# Binding the phosphatase domain of DUSP2

A phenylalanine lies in the middle of the binding site on the phosphatase domain of human dual specificity protein phosphatase 2 (DUSP2), between a helical surface and a loop. Facing it are two helices of a 73-residue minibinder. All structures here are predicted, and effects on binding are computed from them rather than measured.

Target sequence: GPVEILPYLFLGSCSHSSDLQGLQACGITAVLNVSASCPNHFEGLFRYKSIPVEDNQMVEISAWFQEAIGFIDWVKNSGGRVLVHCQAGISRSATICLAYLMQSRRVRLDEAFDFVKQRRGVISPNFSFMGQLLQFETQVLC

Starting binder: MSRRERRLAIIAYRIDVLIRYAIRTLRDHEELLEDAEGDEEVRRQIRRRIEENERKMRERISRLLEEYRRLAA

Predicted starting complex, target first:
């Protein structure tokens, strides 16, 4: 099933987002879909936000960081639980979770990365996304 | 510490983090290919992803090094 990063923040794949029983077992109330290709499978049952980006080196995913963080915080403050997913749960959704952790916990990228990697060992943001996270680190920690 | 010194330190830090991430992915590279043993098409896709990541790493580090040199001049 989806991996718990924080009590209200889960990380997963498109397959996880299509598994109604799995989402209900985790207490998911909202879904942040960080993909252009994976559908929002259960509109009406969960609150959805879409960030329609591809996993490629030309994408400026950092342009979406504040919108994504705002949605996650909204779910947290509402007492809910959010699944952040993309197609594979390796690059795009991991990048969003890392940006969230850096801002919300005020930690450097390497600490945030180790925290998430320990919980979901397959994460591997593409190199452009890692560079964008480093720029974001300066913005949120300075 | 001056603004210029602060900016130089940030660039050096970014280069360091990118190099450390690249080293970490060397081990992950072997694991990805090992997991795909016997599926040549999947192994080719993994190799393409690795090659693209290495190219982007070199490009980004080169830009940071050039920025560092300009600011330090």
């Amino acid at each position: 099933g989806p991996v718990e990063i924080l009590p209200y923040l889960f990380l997963g794949s498109c397959s996880h987002s299509s598994d109604l029983q799995g989402l209900q077992a985790c207490g998911i109330t909202a879904v942040l879909n960080v993909s252009a290709s994976c559908p929002n499978h259960f509109e009406g049952l969960f609150r959805y936000k879409s960030i329609p980006v591809e996993d490629n080196q030309m994408v400026e995913i950092s342009a979406w960081f504040q919108e994504a963080i705002g949605f996650i915080d909204w779910v947290k403050n509402s007492g809910g639980r959010v699944l952040v997913h993309c197609q594979a749960g390796i690059s795009r959704s991991a990048t969003i979770c890392l940006a969230y952790l850096m801002q919300s916990r005020r930690v450097r990228l390497d600490e945030a990365f180790d925290f998430v990697k320990q919980r979901r060992g397959v994460i591997s943001p593409n190199f452009s996304f890692m560079g964008q996270l480093l720029q974001f680190e300066t913005q949120v920690l300075c | 510490m001056s603004r210029r010194e602060r900016r130089l330190a940030i660039i050096a830090y970014r280069i360091d983090v990118l190099i450390r991430y690249a080293i970490r992915t060397l081990r992950d590279h072997e694991e990805l290919l090992e997991d795909a043993e016997g599926d040549e098409e999947v192994r080719r896709q993994i190799r393409r992803r690795i090659e693209e990541n290495e190219r982007k790493m070199r490009e980004r580090i080169s830009r940071l090094l050039e920025e560092y040199r300009r600011l330090a001049a």

That phenylalanine is the target's Phe127. Below, mutated residues always belong to the binder, and the partners they touch belong to the target. Each design is built on and compared with the baseline, the best binder so far.

## Around Phe127 and Leu134

Design 1 carries Glu30→Leu, Asn53→Asp and Met57→Tyr. Glu30 has no steady partner, Asn53 grazes the target's Gln57 and Phe127, and Met57 rests on Phe127. The set is predicted to diminish binding and yields no reliable pose. A rigid ring at position 57 may fit Phe127 less well than a flexible chain.

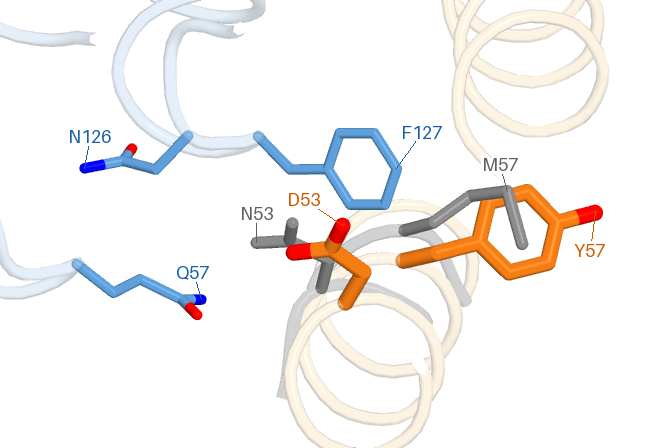
Asn53→Asp and Met57→Tyr near target Gln57, Asn126 and Phe127, with old side chains gray, new ones orange and target residues blue. Here and below, any dashes link polar atoms that lie close in one sampled model; the text goes by what most predictions agree on, which may be fewer bonds.

Design 2 combines Arg14→Trp, Leu18→Val and Asn53→Ile. Arg14 touches Leu134 and Gln135 and hydrogen-bonds to Thr138, Leu18 lies against Leu134, and Asn53 skims Phe127. Predicted binding falls sharply, and the binder's placement is uncertain. Reshaping both neighbours of target Leu134 may spoil the fit.

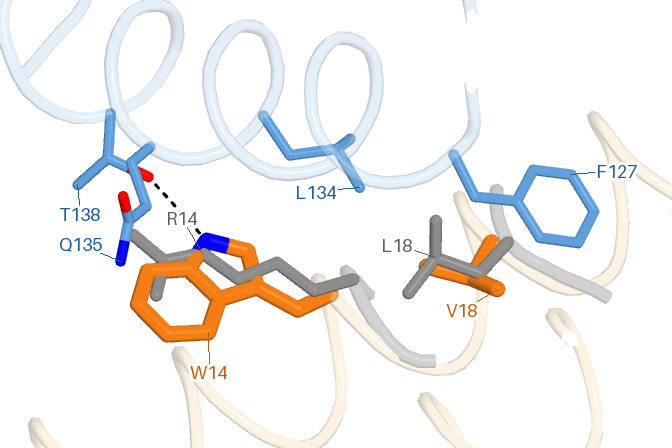
Arg14→Trp and Leu18→Val near target Phe127, Leu134, Gln135 and Thr138.

## The pocket beside Pro125

Design 3 makes Tyr21→Glu, Lys56→Ile and Arg60→Thr. Tyr21 sits among Phe113, Phe127 and Met130 and hydrogen-bonds to the Pro125 backbone, while Lys56 touches Gln57 and Arg60 touches Gly131. These mutations are predicted to diminish binding greatly. No dependable complex emerges, plausibly because a carboxylate is costly to bury among nonpolar side chains.

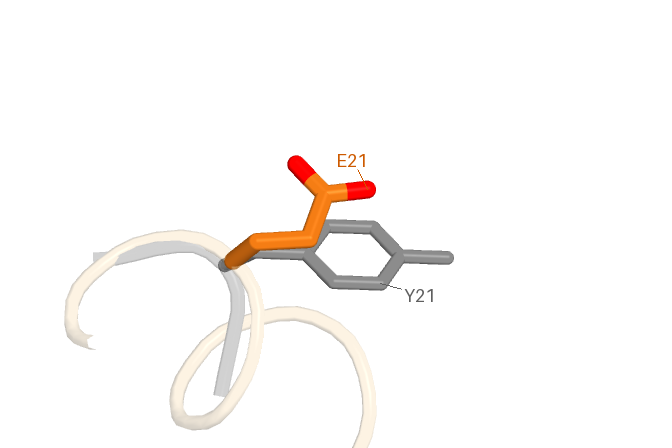
The binder's Tyr21→Glu mutation in close-up.

Design 4 pairs Tyr21→His, in that same pocket, with Asn53→Asp, at the edge of Gln57 and Phe127. The pair is predicted to boost binding and enters the baseline. His21 retains the tyrosine's contacts and adds packing against Ser124 and Pro125, while Asp53 settles onto Phe127. Elsewhere, binder Tyr13 gains hydrogen bonds to the backbone of Leu109 and Asp110, although binder Arg20 and Arg24 lose their salt bridges to Asp110 and Asp114. The smaller ring may let the helix sit closer to the loop, but neither mutation is tested alone.

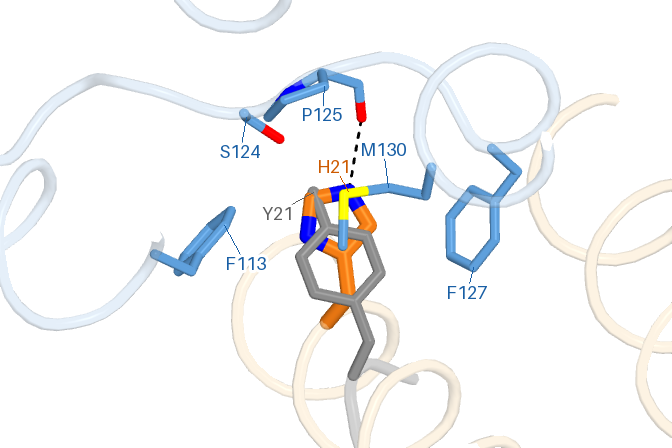
Tyr21→His among target Phe113, Ser124, Pro125, Phe127 and Met130.

Design 5 introduces Thr25→His, Asp28→Asn and Asp53→Leu. Thr25 hydrogen-bonds to Ser124, Asp28 brushes Lys117 and Ser124, and Asp53 meets Phe127. Modelled binding drops steeply, with no trustworthy pose. Histidine may be too bulky beside Ser124, or position 53 may need polarity.

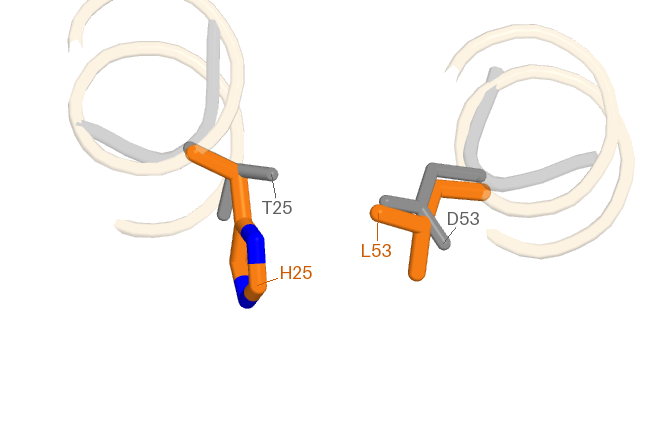
The binder's Asp53→Leu and Thr25→His mutations in close-up.

Design 6 tries His21→Phe, Leu33→Ala and Met57→Arg. His21 fills the pocket, Leu33 has no regular partner, and Met57 leans on Phe127. A large loss of binding is predicted, and the pose is unresolved. Phenylalanine cannot make the Pro125 hydrogen bond that histidine and tyrosine share, which may contribute.

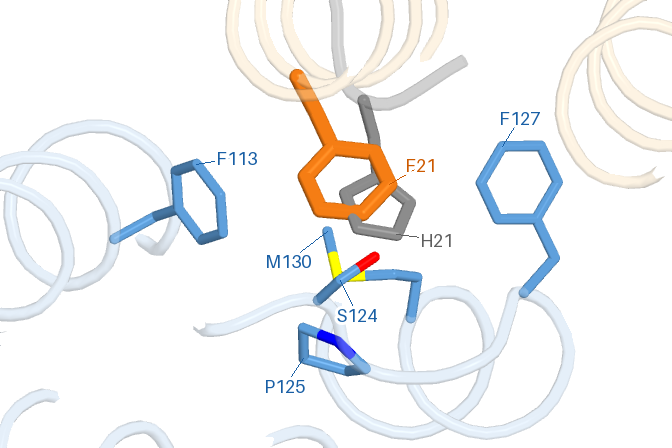
His21→Phe among target Phe113, Ser124, Pro125, Phe127 and Met130.

Design 7 joins the pocket reversion His21→Tyr to Arg49→Tyr and Lys56→Asn. Arg49 only just reaches Asp55, and Lys56 lies on Gln57. The combination is predicted to diminish binding. Tyr49 grazes Ser124 and Asn126, Asn56 bonds to the Ser128 backbone, and both lost salt bridges return. However, position 21 loses its packing on Ser124 and Pro125, and binder Tyr13 loses its backbone bonds, suggesting that these contacts outweigh the salt bridges.

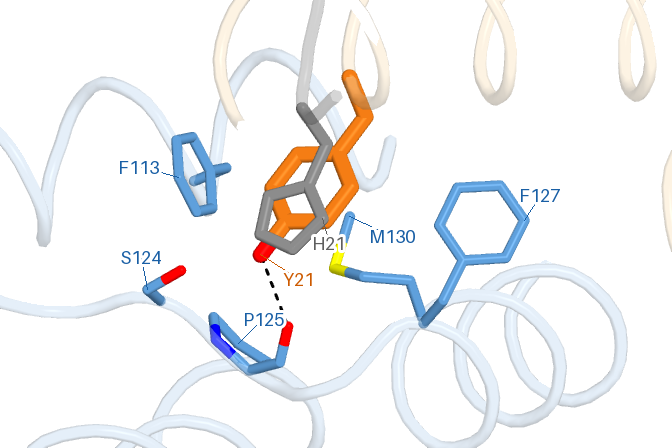
His21→Tyr among target Phe113, Ser124, Pro125, Phe127 and Met130.

## Where the first helix crosses Phe127

Design 8 contains Leu18→Val, Ala22→Phe and Arg49→Lys. Leu18 contacts Leu134, Ala22 abuts Phe127, and Arg49 brushes Asp55. Computed binding is greatly diminished, and no reliable placement is found. Where a methyl group already reaches Phe127, a whole ring probably lacks room.

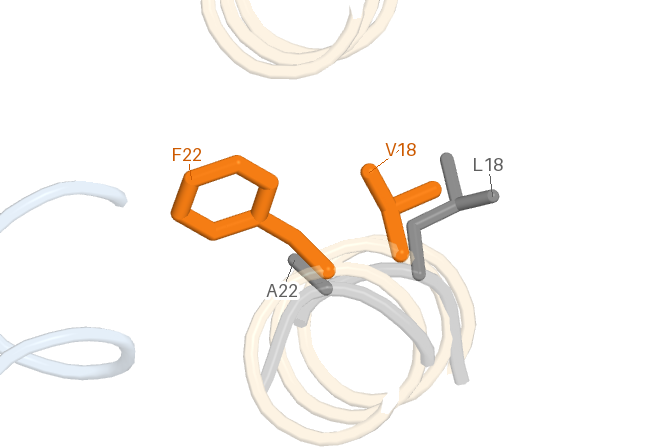
The binder's Leu18→Val and Ala22→Phe mutations in close-up.

Design 9 sets Ala22→Phe alongside Arg24→Ser and Asp28→Glu. Ala22 faces Phe127, Arg24 lies on Phe113 near the like-charged Lys117, and Asp28 lightly touches Lys117 and Ser124. This too is predicted to diminish binding severely, leaving the pose uncertain. Crowding at position 22 is the shared suspect, though serine may also uncover Phe113.

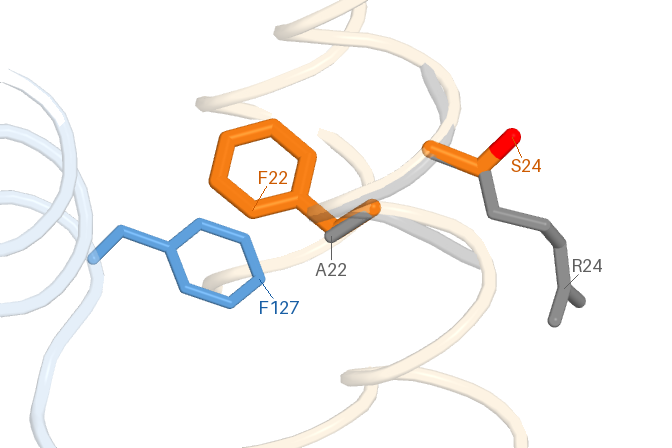
Arg24→Ser and Ala22→Phe with target Phe127.

## The flanks at Glu137 and Gln57

Design 10 brings Tyr13→Glu, Arg14→Met and Glu52→His. Tyr13 nestles against Arg108, Asp110 and Glu137, hydrogen-bonding to both acids and to the backbone of Leu109 and Asp110. Arg14 engages Leu134 and Thr138, and Glu52 grazes Gln57. Predicted binding is far weaker, with no credible pose. Glutamate at position 13 is probably repelled by the target's two acids.

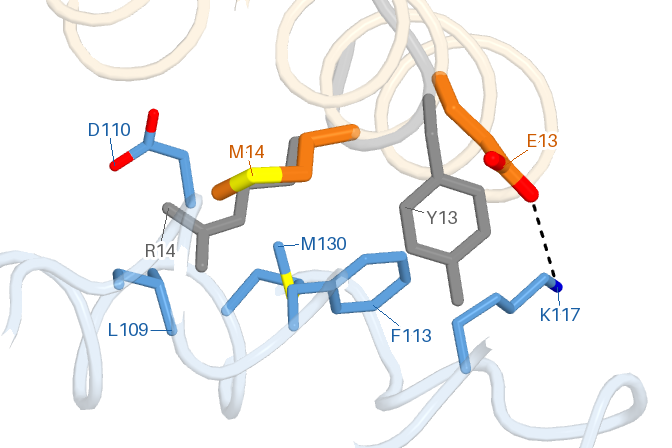
Tyr13→Glu and Arg14→Met with target Leu109, Asp110, Phe113, Lys117 and Met130.

Design 11 uses Tyr13→Val, Lys56→Tyr and Arg60→His, replacing the same tyrosine and the residues touching Gln57 and Gly131. The trio is predicted to diminish binding greatly and gives no dependable complex. One likely reason is that valine has neither the tyrosine's reach nor its hydroxyl.

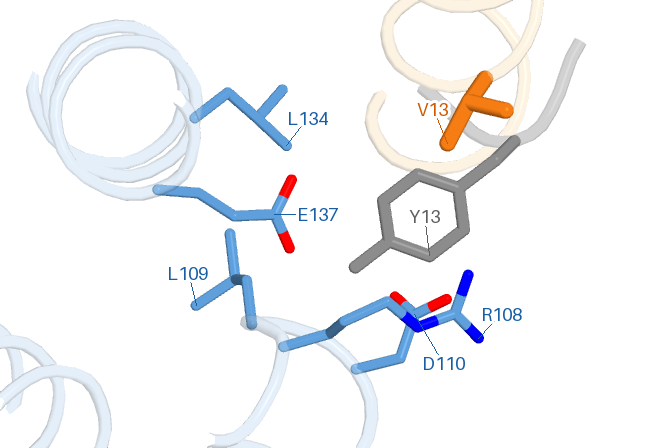
Tyr13→Val near target Arg108, Leu109, Asp110, Leu134 and Glu137.

Design 12 alters the second helix through Gln45→Glu, Glu52→Gly and Arg60→Ile. Gln45 has no lasting contact, Glu52 skims Gln57, and Arg60 rests on Gly131. Together they are predicted to boost binding, and all three are carried forward. Glu45 has no steady partner, Gly52 only grazes Gln57, and Ile60 just reaches Phe127 and Ser128, so their own contacts explain little. The benefit may be indirect: binder Lys56 now lies against Phe127 and Ser128, and binder Arg14 bonds to the Leu134 backbone.

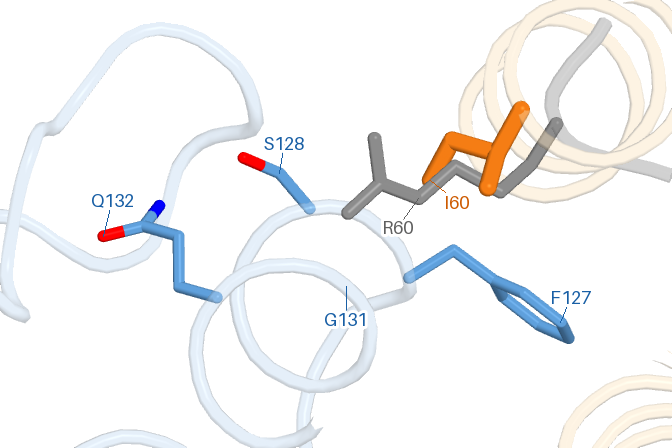
Arg60→Ile near target Phe127, Ser128, Gly131 and Gln132.

Design 13 makes Tyr13→Gln, Gly52→Leu and Asp53→Leu. Tyr13 holds its network around Asp110 and Glu137, Gly52 brushes Gln57, and Asp53 now hydrogen-bonds to Gln57 while touching Phe127. Expected binding falls a long way, and the pose is unreliable. Losing the ring at position 13, the polar group at 53, or both could account for this.

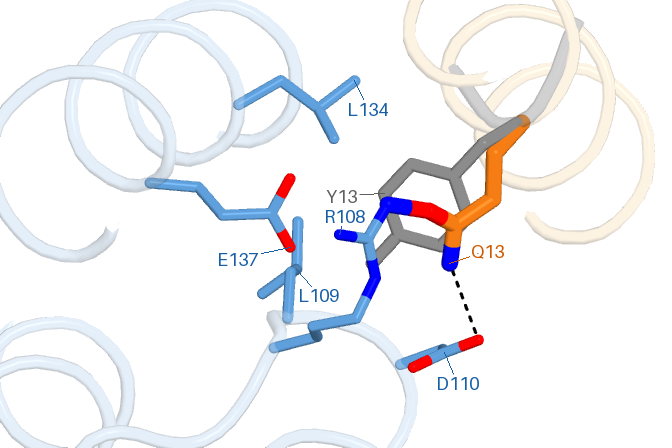
Tyr13→Gln near target Arg108, Leu109, Asp110, Leu134 and Glu137.

## Along the Leu134 helix

Design 14 combines Arg14→Thr, Ala22→Tyr and Arg24→Trp. Arg14 bonds to Thr138 and the Leu134 backbone, Ala22 meets Phe127, and Arg24 covers Phe113. The prediction is much diminished binding, without a settled pose. Another aromatic residue at position 22 again suggests crowding.

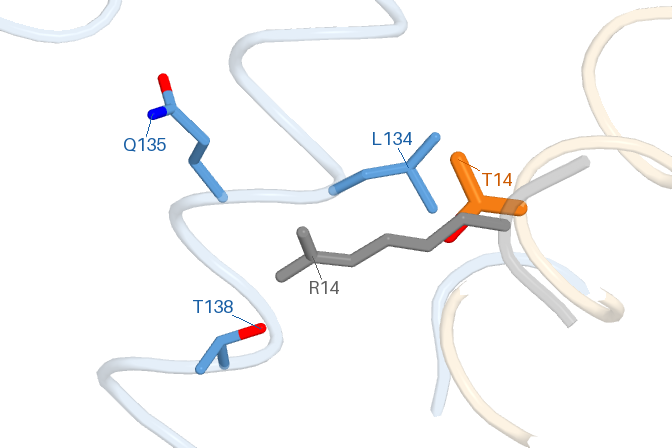
Arg14→Thr beside target Leu134, Gln135 and Thr138.

Design 15 carries Arg14→Gln, Thr25→Ser and Met57→Arg. The outgoing residues contact Leu134 and Thr138, Ser124, and Phe127, respectively. This design is predicted to boost binding and becomes the baseline. Gln14 stays against Leu134 without the arginine's hydrogen bonds, Ser25 keeps the Ser124 bond, and Arg57 lies on Phe127. Binder Leu18 now also reaches Phe127, so fuller enclosure of that ring may explain the gain. Arg57 is tolerated here, which points suspicion in design 6 toward its companion mutations.

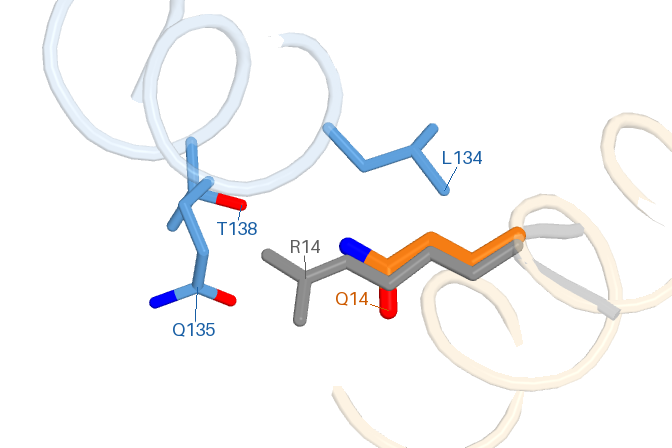
Arg14→Gln beside target Leu134, Gln135 and Thr138.

Design 16 introduces Val42→Ala, Lys56→Ala and Ile61→Val. Only Lys56 has steady partners: Gln57, Phe127 and Ser128. Predicted binding is essentially unchanged, and the baseline stands. Ala56 keeps just the Gln57 contact, while binder Arg24 gains packing on Lys117 and His21 loses it on Pro125. The lysine's extra contacts therefore appear dispensable.

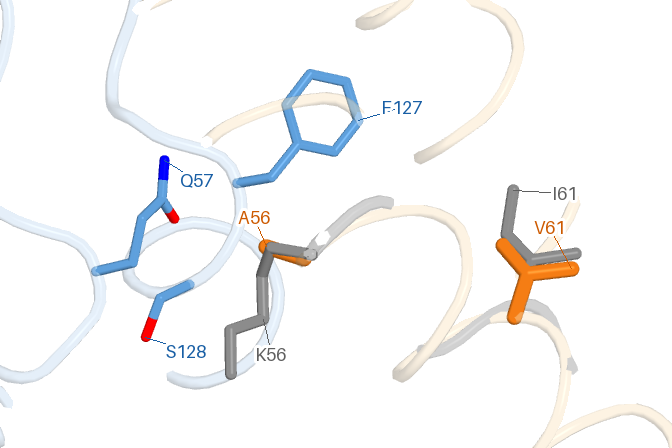
Lys56→Ala and Ile61→Val with target Gln57, Phe127 and Ser128.

Design 17 pairs Tyr13→Trp with Leu18→Val. Tyr13 lies among Arg108, Asp110 and Glu137 with its backbone bonds intact, and Leu18 spans Phe127 and Leu134. The pair is predicted to diminish binding greatly. Trp13 retains only Arg108, and Val18 only Phe127. Binder Val17, His21 and Arg24 also lose packing, which new contacts from binder Ile10 and Gln14 apparently cannot offset. Tryptophan probably cannot reproduce the hydroxyl's bonds, and valine seems too short to span both partners.

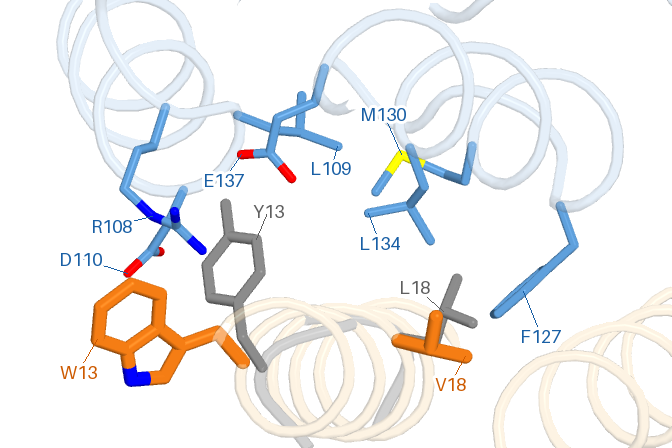
Tyr13→Trp and Leu18→Val near target Arg108, Asp110, Phe127, Leu134 and Glu137.

## The whole interface

Design 15 is the best overall, with a confidently modelled interface and far better predicted binding than the start. It carries Arg14→Gln, Tyr21→His, Thr25→Ser, Gln45→Glu, Glu52→Gly, Asn53→Asp, Met57→Arg and Arg60→Ile.

Final binder: MSRRERRLAIIAYQIDVLIRHAIRSLRDHEELLEDAEGDEEVRREIRRRIEGDERKRREIISRLLEEYRRLAA

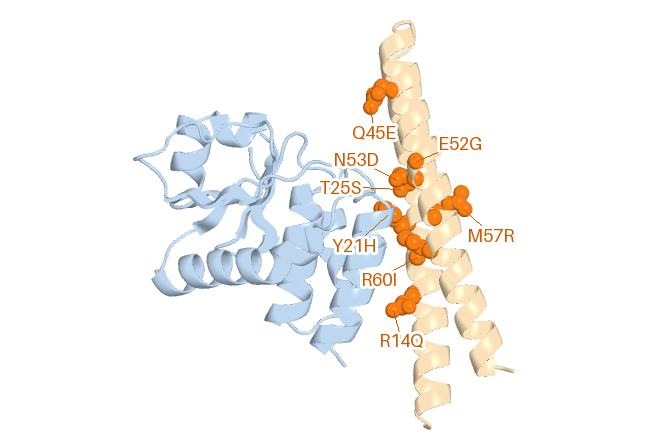
The final complex, with the target pale blue, the binder pale orange and side chains that differ from the start as orange spheres.

Because the mutations come in groups, preferences at single positions remain inferences. The predictions favor two binder rings that both pack and hydrogen-bond: Tyr13 against the target's Leu109, Asp110 and Glu137, and His21 in the pocket beside Pro125. They favor surrounding target Phe127 with Leu18, a small Ala22, a polar Asp53 and a flexible chain at position 57. Binder Val17 and Leu18 cover target Leu134, and a small hydroxyl side chain at position 25 suits target Ser124.

The predictions disfavor designs that replace Tyr13, shorten Leu18 to valine, or put glutamate or phenylalanine at position 21, an aromatic ring at 22 or a branched hydrophobic residue at 53. Overall, they seem to reward close fit and hydrogen bonds to the target's backbone more than additional salt bridges.